The target was a GIY-YIG nuclease family protein from Idiomarina sp. 29L.

Target sequence: MSWFVYILKCSDNTYYTGVTKDLKRRVEEHNGDDKKAAKYTKSRRPVCLFWSEPHESRSSACQREAAIKRMRRTEKVELASGV

Starting binder sequence: MRELGKRKVEIAEKMIEFLKKRVPEIYEPEFDKALELAKEYVKRGVSPLDERFIDAADVVMNRYKFPEEIEENPEYVKLEEEFAKVNKEILKRQ

In silico complex, binder last:
């Protein structure tokens, strides 16, 4: 069962990073579920999936999430652009 | 548009000062370096829509997932909401 690290692009032109087992459900939650959405993304709706990466475990995904949060904005954009 | 960029940098400065006082363990010297660069962009008239401006001004909001007690702190929440409002106003002027 896969875990995903993901980046959302928010309507205020900022980025949000998270971890989930179900990308589609989680994006829908951020956009429409006031209880399950992060406070950050509720204030910045709509949000859209910008990038994601599968991981074999929650631990691996969480380590990657932490690393991505330390990236500069331009590095996140480069990550999502793929070459 | 210059005034919105100046306001955004003022909010970013307050966020960094909040971190220094309340969460010094996550403060990094890079935050002040980015803030100074953002101030220089305001002085030179660089648009707050420019990616270089955004990269410098958003260093706090972009970089770190804060503990829940900080993310719910009323002082920080007020700053975060003001930051989002200014960003939305900048985008309207696009």
């Amino acid at each position: 069962m896969s875990w995903f690290v993901y980046i959302l692009k928010c309507s205020d032109n900022t980025y949000y990073t998270g971890v989930t087992k179900d990308l589609k459900r989680r994006v829908e939650e951020h956009n429409g579920d006031d209880k399950k959405a992060a406070k950050y993304t509720k204030s910045r709706r709509p949000v859209c999936l910008f990038w994601s990466e599968p991981h074999e475990s929650r631990s691996s995904a969480c380590q990657r999430e932490a690393a991505i949060k330390r990236m500069r904005r331009t590095e996140k954009v480069e990550l999502a652009s793929g070459v | 548009m210059r005034e919105l960029g100046k306001r955004k940098v003022e909010i970013a400065e307050k966020m960094i000062e909040f971190l220094k006082k309340r969460v010094p363990e996550i403060y990094e010297p890079e935050f002040d370096k980015a803030l100074e660069l953002a101030k220089e962009y305001v002085k030179r008239g660089v648009s707050p829509l420019d990616e270089r401006f955004i990269d410098a001004a958003d260093v706090v909001m972009n970089r770190y997932k804060f503990p829940e007690e900080i993310e719910e702190n009323p002082e920080y929440v007020k700053l975060e909401e003001e930051f989002a409002k200014v960003n939305k106003e900048i985008l309207k002027r696009q």

All structures and binding outcomes here were predicted, with no experimental measurements behind them.

## Mutant 1: E80K

Predicted affinity decreased with E80K. In the starting design, Glu80 in binder helix 5 formed a salt bridge with target Arg44. The mutant could not be placed reliably on the target, so its contacts were unknown, but repulsion between lysine and that arginine was a plausible cause.

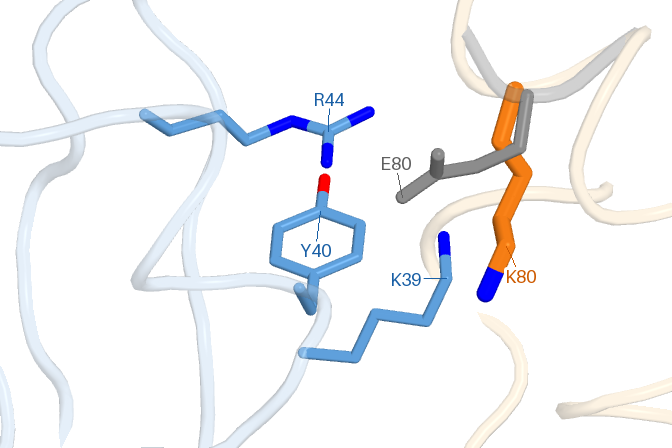
E80K laid onto the earlier design's pose, with the old side chain in gray, the new one in orange, and target Lys39, Tyr40 and Arg44 in blue. The close-ups each come from a single predicted structure, whose polar contacts are dashed; the discussion ignores those that don't recur across predictions.

## Mutant 2: K65Q

K65Q left predicted affinity about the same and was not kept. The binder's loop lysine had rested against target Lys69. Glutamine preserved that contact, reached target Tyr16 and hydrogen-bonded to the backbone of target Thr17. Losses elsewhere may have offset these gains, as binder Asp55 gave up its salt bridge and binder Asn62 lost hydrogen bonds.

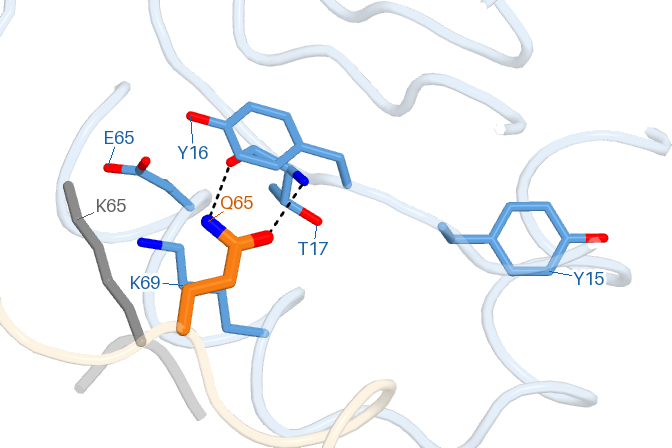
K65Q with target Tyr16, Thr17 and Lys69.

## Mutant 3: A12L

With A12L, predicted affinity increased greatly, and this mutant became the best design so far. Neither residue at this helix 1 position made steady contact with the target. Elsewhere, binder Asn62 traded target Met71 and Arg73 for Tyr16 and the Thr17 backbone, and binder Asp55 met target Thr74. The larger leucine may have improved the binder's internal packing, although the contacts did not establish this.

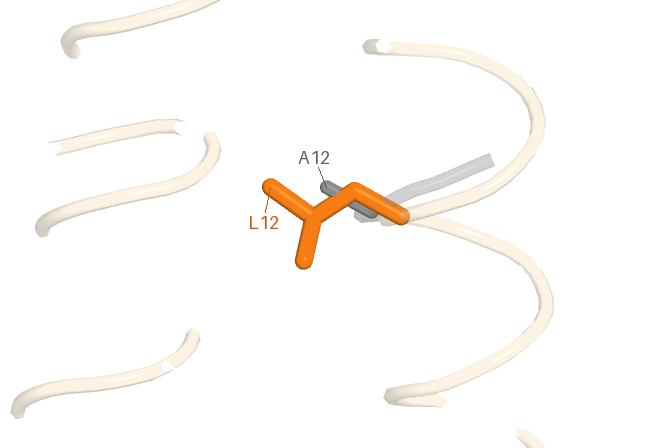
A12L, with no target residue close enough to be drawn.

## Mutant 4: E30R

E30R decreased predicted affinity relative to the A12L design. Glu30 in binder helix 2 had formed a salt bridge with target Arg72, whereas arginine found no lasting partner. Binder Asp55 also lost its backbone hydrogen bond to Arg72. Added positive charge probably suited this basic patch poorly.

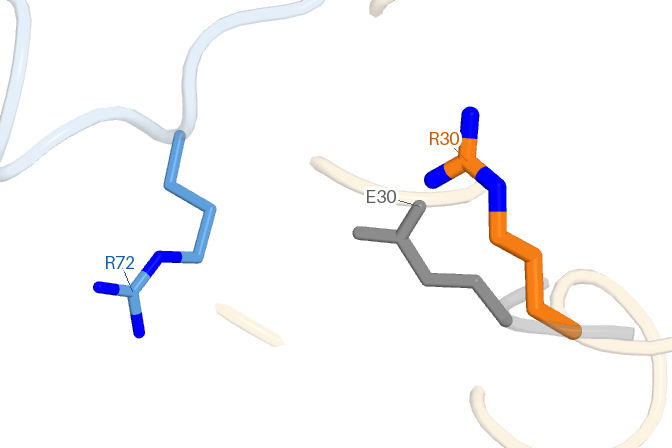
E30R with target Arg72.

## Mutant 5: E51W

A large decrease in predicted affinity followed E51W. Glu51 in binder helix 3 had paired with target Arg73, but tryptophan made no steady target contact. One turn along the helix, Asp55 lost its hold on target Arg72 and Thr74. Removing the charge and adding a bulky ring apparently disturbed this whole stretch of interface.

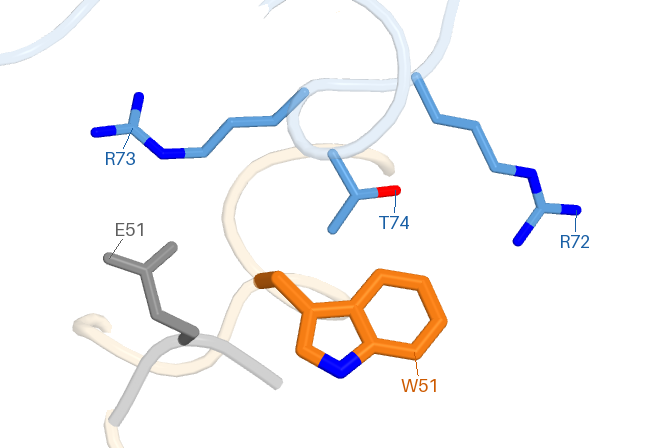
E51W with target Arg72, Arg73 and Thr74.

## Mutant 6: D55W

Predicted affinity decreased sharply with D55W. Asp55 in binder helix 3 had made a salt bridge and a backbone hydrogen bond with target Arg72 and touched target Thr74. Tryptophan only lay against Arg72, and binder Glu30 lost its own salt bridge to that residue. The ring may have been too large for this polar site.

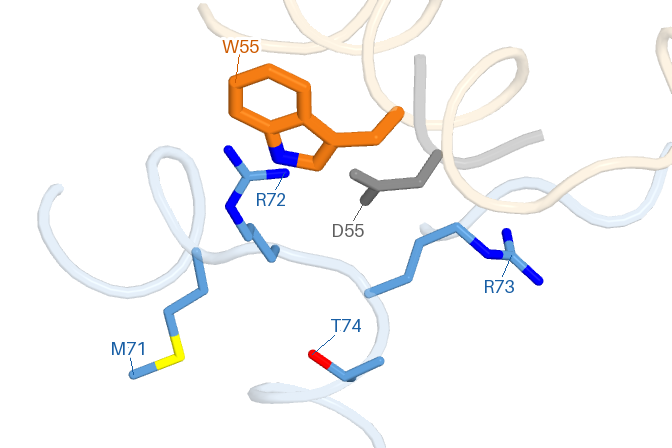
D55W with target Met71, Arg72, Arg73 and Thr74.

## Mutant 7: R63Q

The replacement R63Q greatly decreased predicted affinity. Despite the nearby positive charge of target Arg72, the binder's loop arginine had lain along target Arg70 and hydrogen-bonded to its backbone. Glutamine merely grazed target Lys69. Arginine's reach and hydrogen bonding seemed to outweigh any cost of sitting near a like charge.

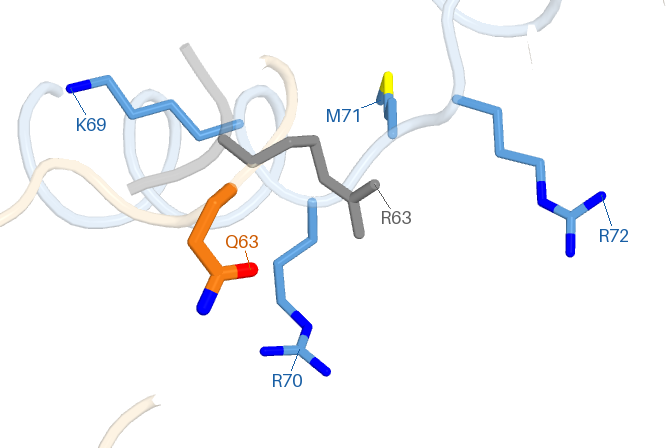
R63Q with target Lys69, Arg70, Met71 and Arg72.

## Mutant 8: Y64E

Y64E brought a steep decrease in predicted affinity. Tyr64, in the same binder loop, had rested against target Arg70, and no dependable bound arrangement emerged for the mutant. Although glutamate could in principle pair with arginine, it probably could not replace the broad aromatic surface or the support that the ring gave the loop.

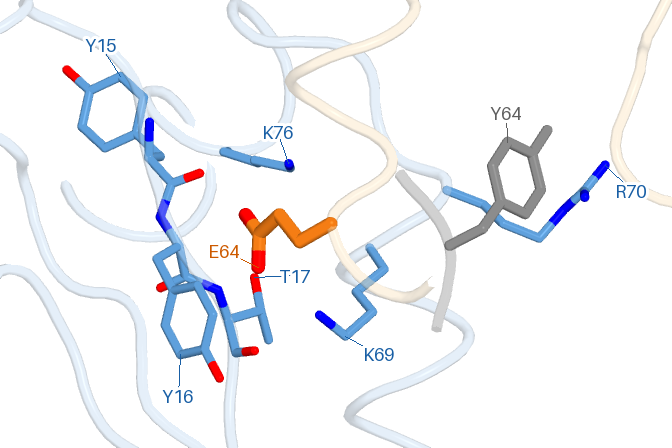
Y64E laid onto the earlier design's pose, with target residues including Tyr16, Lys69 and Arg70.

## Mutant 9: N62L

With N62L, predicted affinity decreased greatly. Asn62 in the binder loop had touched target Tyr16 and Tyr40 while hydrogen-bonding to target Lys69 and the Thr17 backbone. Leucine only brushed target Lys69 and Lys76, and binder Arg63 lost its bond to the backbone of target Arg70. Since leucine is similar in size, the missing polar amide was the likely cause.

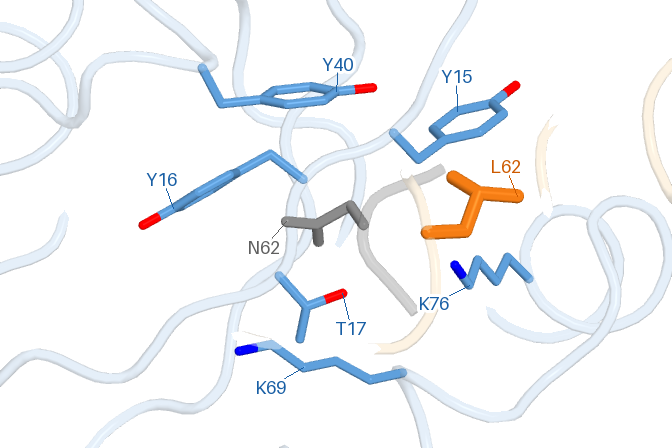
N62L with target Tyr16, Thr17, Tyr40, Lys69 and Lys76.

## Mutant 10: L91Y

L91Y decreased predicted affinity. In binder helix 5, tyrosine sat against target Asp12 and Asn13 just as leucine had, so the local contacts did not explain the result. Further along the helix, Glu80 lost its backbone hydrogen bond to target Arg44, suggesting that the ring had nudged the helix.

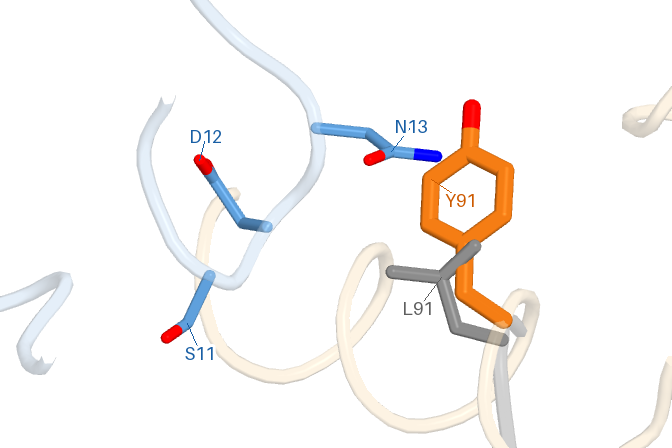
L91Y with target Ser11, Asp12 and Asn13.

## Mutant 11: L91H

Predicted affinity decreased with L91H as well. Histidine added a hydrogen bond to target Asn13 but gave up leucine's contact with target Asp12. Binder Glu80 again lost its backbone bond to target Arg44. Both rings thus appeared to seat helix 5 less well than leucine did.

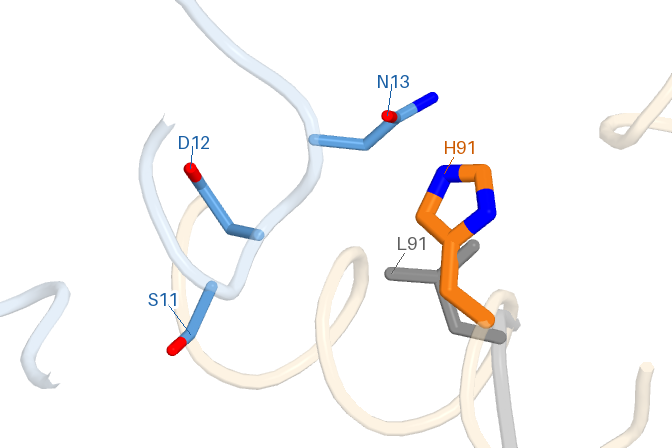
L91H with target Ser11, Asp12 and Asn13.

## Mutant 12: D55T

D55T made little difference to predicted affinity and was not carried forward. Threonine in binder helix 3 lacked aspartate's salt bridge and backbone hydrogen bond to target Arg72, and only skimmed target Arg73 and Thr74. Those bonds therefore looked dispensable, which pointed to bulk as the main problem with D55W.

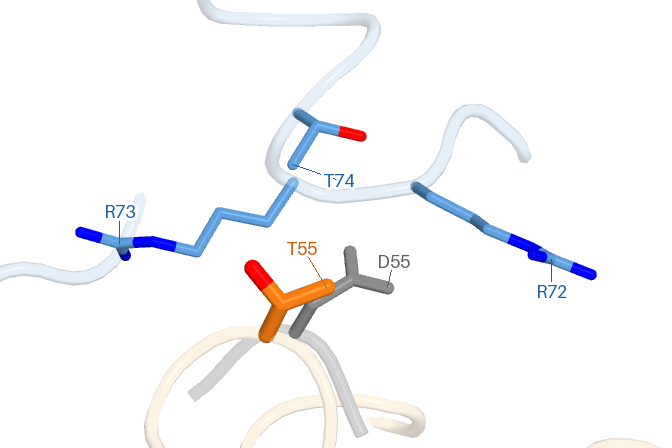
D55T with target Arg72, Arg73 and Thr74.

## Mutant 13: E51Q

E51Q led to a decrease in predicted affinity. Glutamine in binder helix 3 still touched target Arg73 but could not form glutamate's salt bridge, and binder Glu30 and Asp55 lost theirs with target Arg72. Because the side chain hardly changed in size, this mutant suggested more directly than E51W that the negative charge mattered.

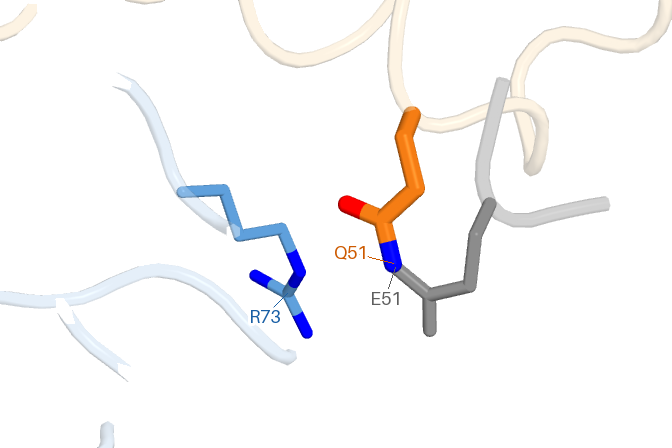
E51Q with target Arg73.

## Mutant 14: E28D

With E28D, predicted affinity decreased. Binder Glu28, in a loop, had paired with target Arg70 at the start, but it had no steady contact in the best design so far, and aspartate made none either. Binder Glu30 and Asp55 lost bonds to target Arg72, so shortening the side chain may have acted indirectly, by a route that remained unclear.

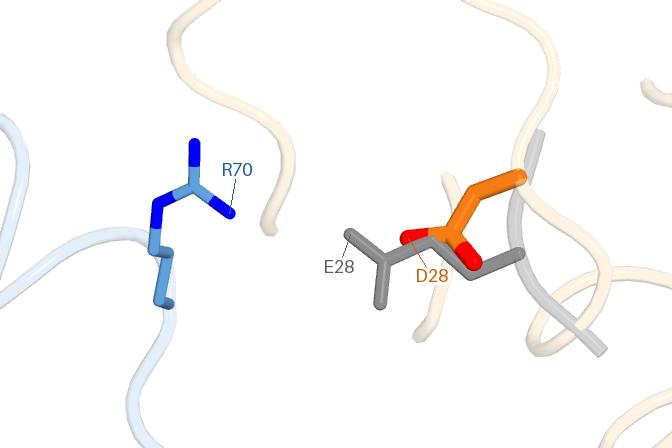
E28D with target Arg70.

## Mutant 15: E80S

E80S increased predicted affinity and joined A12L in the best design so far. In binder helix 5, serine gave up glutamate's contact with target Tyr40, kept the backbone bond to target Arg44, and replaced the salt bridge there with a hydrogen bond. Binder Asn62 gained a bond to the backbone of target Tyr15. Taken with E80K, this suggested that a small polar group fitted well, while a long positive one did not.

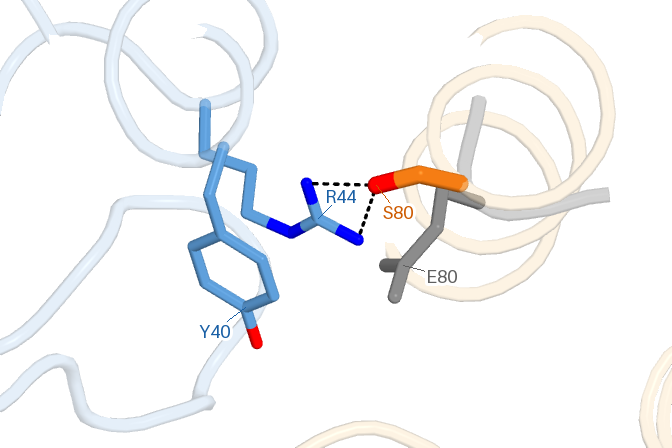
E80S with target Tyr40 and Arg44.

## Mutant 16: K43E

K43E left predicted affinity essentially unchanged from the design carrying A12L and E80S, and was set aside. Neither lysine nor glutamate at this position in binder helix 2 engaged the target steadily. Adding negative charge without a partner in reach seemed to offer little.

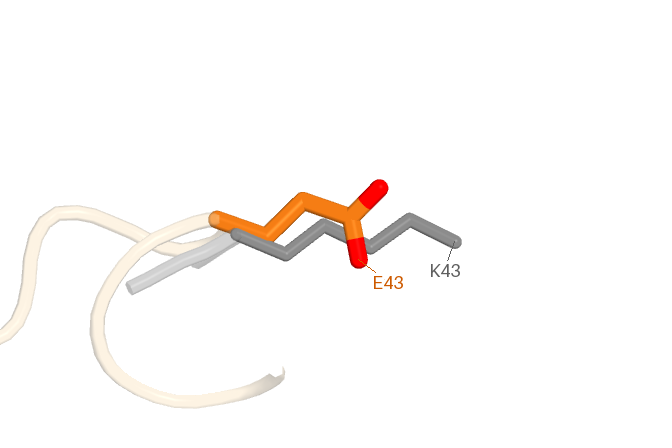
K43E, with no target residue close enough to be drawn.

## Mutant 17: I54G

Predicted affinity held about level with I54G, which was not adopted. Ile54 in binder helix 3 had leaned against target Arg73, which glycine scarcely reached. Binder Glu51 lost its salt bridge to that arginine while binder Asp58 gained one, so one acid may have compensated for the other.

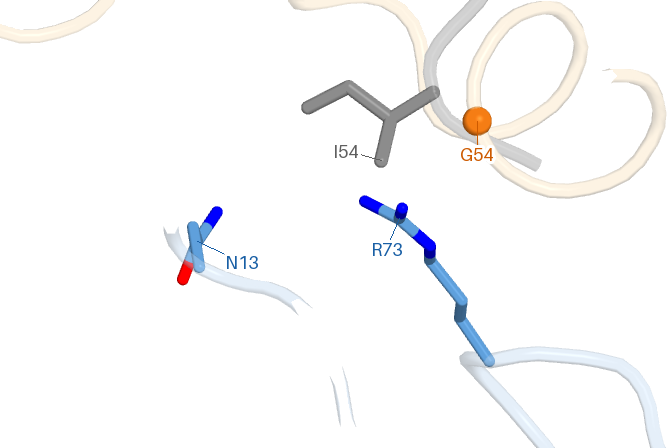
I54G with target Asn13 and Arg73.

## Mutant 18: F66L

An increase in predicted affinity followed F66L, and it was added to the best design so far. Neither phenylalanine nor leucine at this binder loop position made steady target contact. Binder Asp55 and Tyr64 even lost hydrogen bonds to target Arg73 and Arg70, respectively. The contacts did not explain the gain, though the smaller side chain may have let the loop settle better.

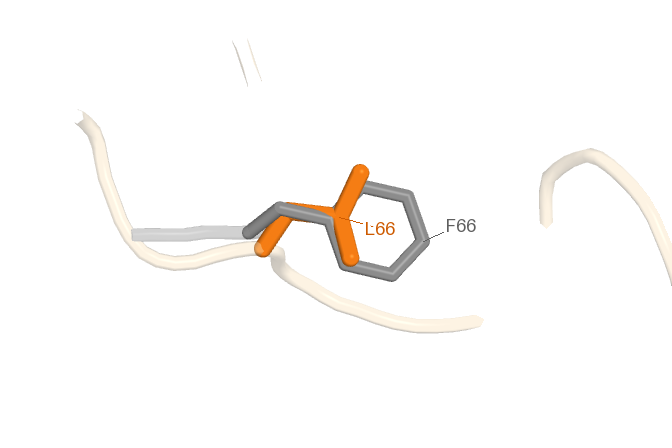
F66L, with no target residue close enough to be drawn.

## Mutant 19: A84L

A84L sharply decreased predicted affinity and was not kept. Ala84 in binder helix 5 had nestled against target Asp12 and Arg44, and leucine also reached target Ser43. Salt bridges to target Arg72 returned, but binder Asn62 lost its bond to target Tyr15, and binder Lys65 parted from target Glu65 and Lys69. The extra bulk probably shifted the binder at the loop's expense.

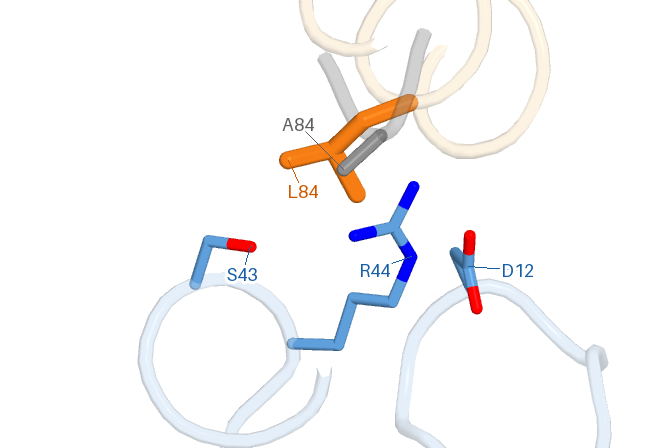
A84L with target Asp12, Ser43 and Arg44.

## The final design

The best design overall carried A12L, E80S and F66L, and its predicted affinity was greatly increased over the start. Its interface was modelled with confidence.

Final binder sequence: MRELGKRKVEILEKMIEFLKKRVPEIYEPEFDKALELAKEYVKRGVSPLDERFIDAADVVMNRYKLPEEIEENPEYVKLSEEFAKVNKEILKRQ

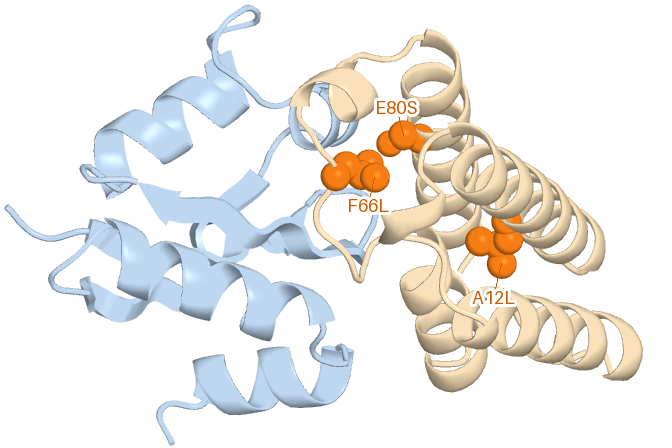
The whole final complex, with the target in pale blue, the binder in pale orange, and the side chains changed by A12L, E80S and F66L as orange spheres.

## What the predictions favored

In the binder's central loop, the predictions favored a polar amide at 62, a long arginine at 63 and an aromatic ring at 64, although only one alternative was tried at each. In the final model, Asn62 bonded to the backbone of target Tyr15, and Arg63 lay across target Arg70, Met71 and Arg72. Around the target's arginines, glutamate was preferred at binder positions 28, 30 and 51, with Glu28 finally pairing with target Arg70 and Glu51 with target Arg73. Binder positions 54, 55 and 65 tolerated glycine, threonine and glutamine, respectively.

Along helix 5, facing target Asp12, Asn13 and Arg44, the predictions favored a small hydrogen-bonding serine at 80, a compact alanine at 84 and an aliphatic leucine at 91. Leucines at binder positions 12 and 66 helped without steadily touching the target. The binder changes to avoid, on these predictions, were positive charge at 30 or 80, loss of the acid at 51, a shorter acid at 28, bulk at 55 or 84, rings at 91, and removal of the amide, arginine or aromatic ring at 62 to 64.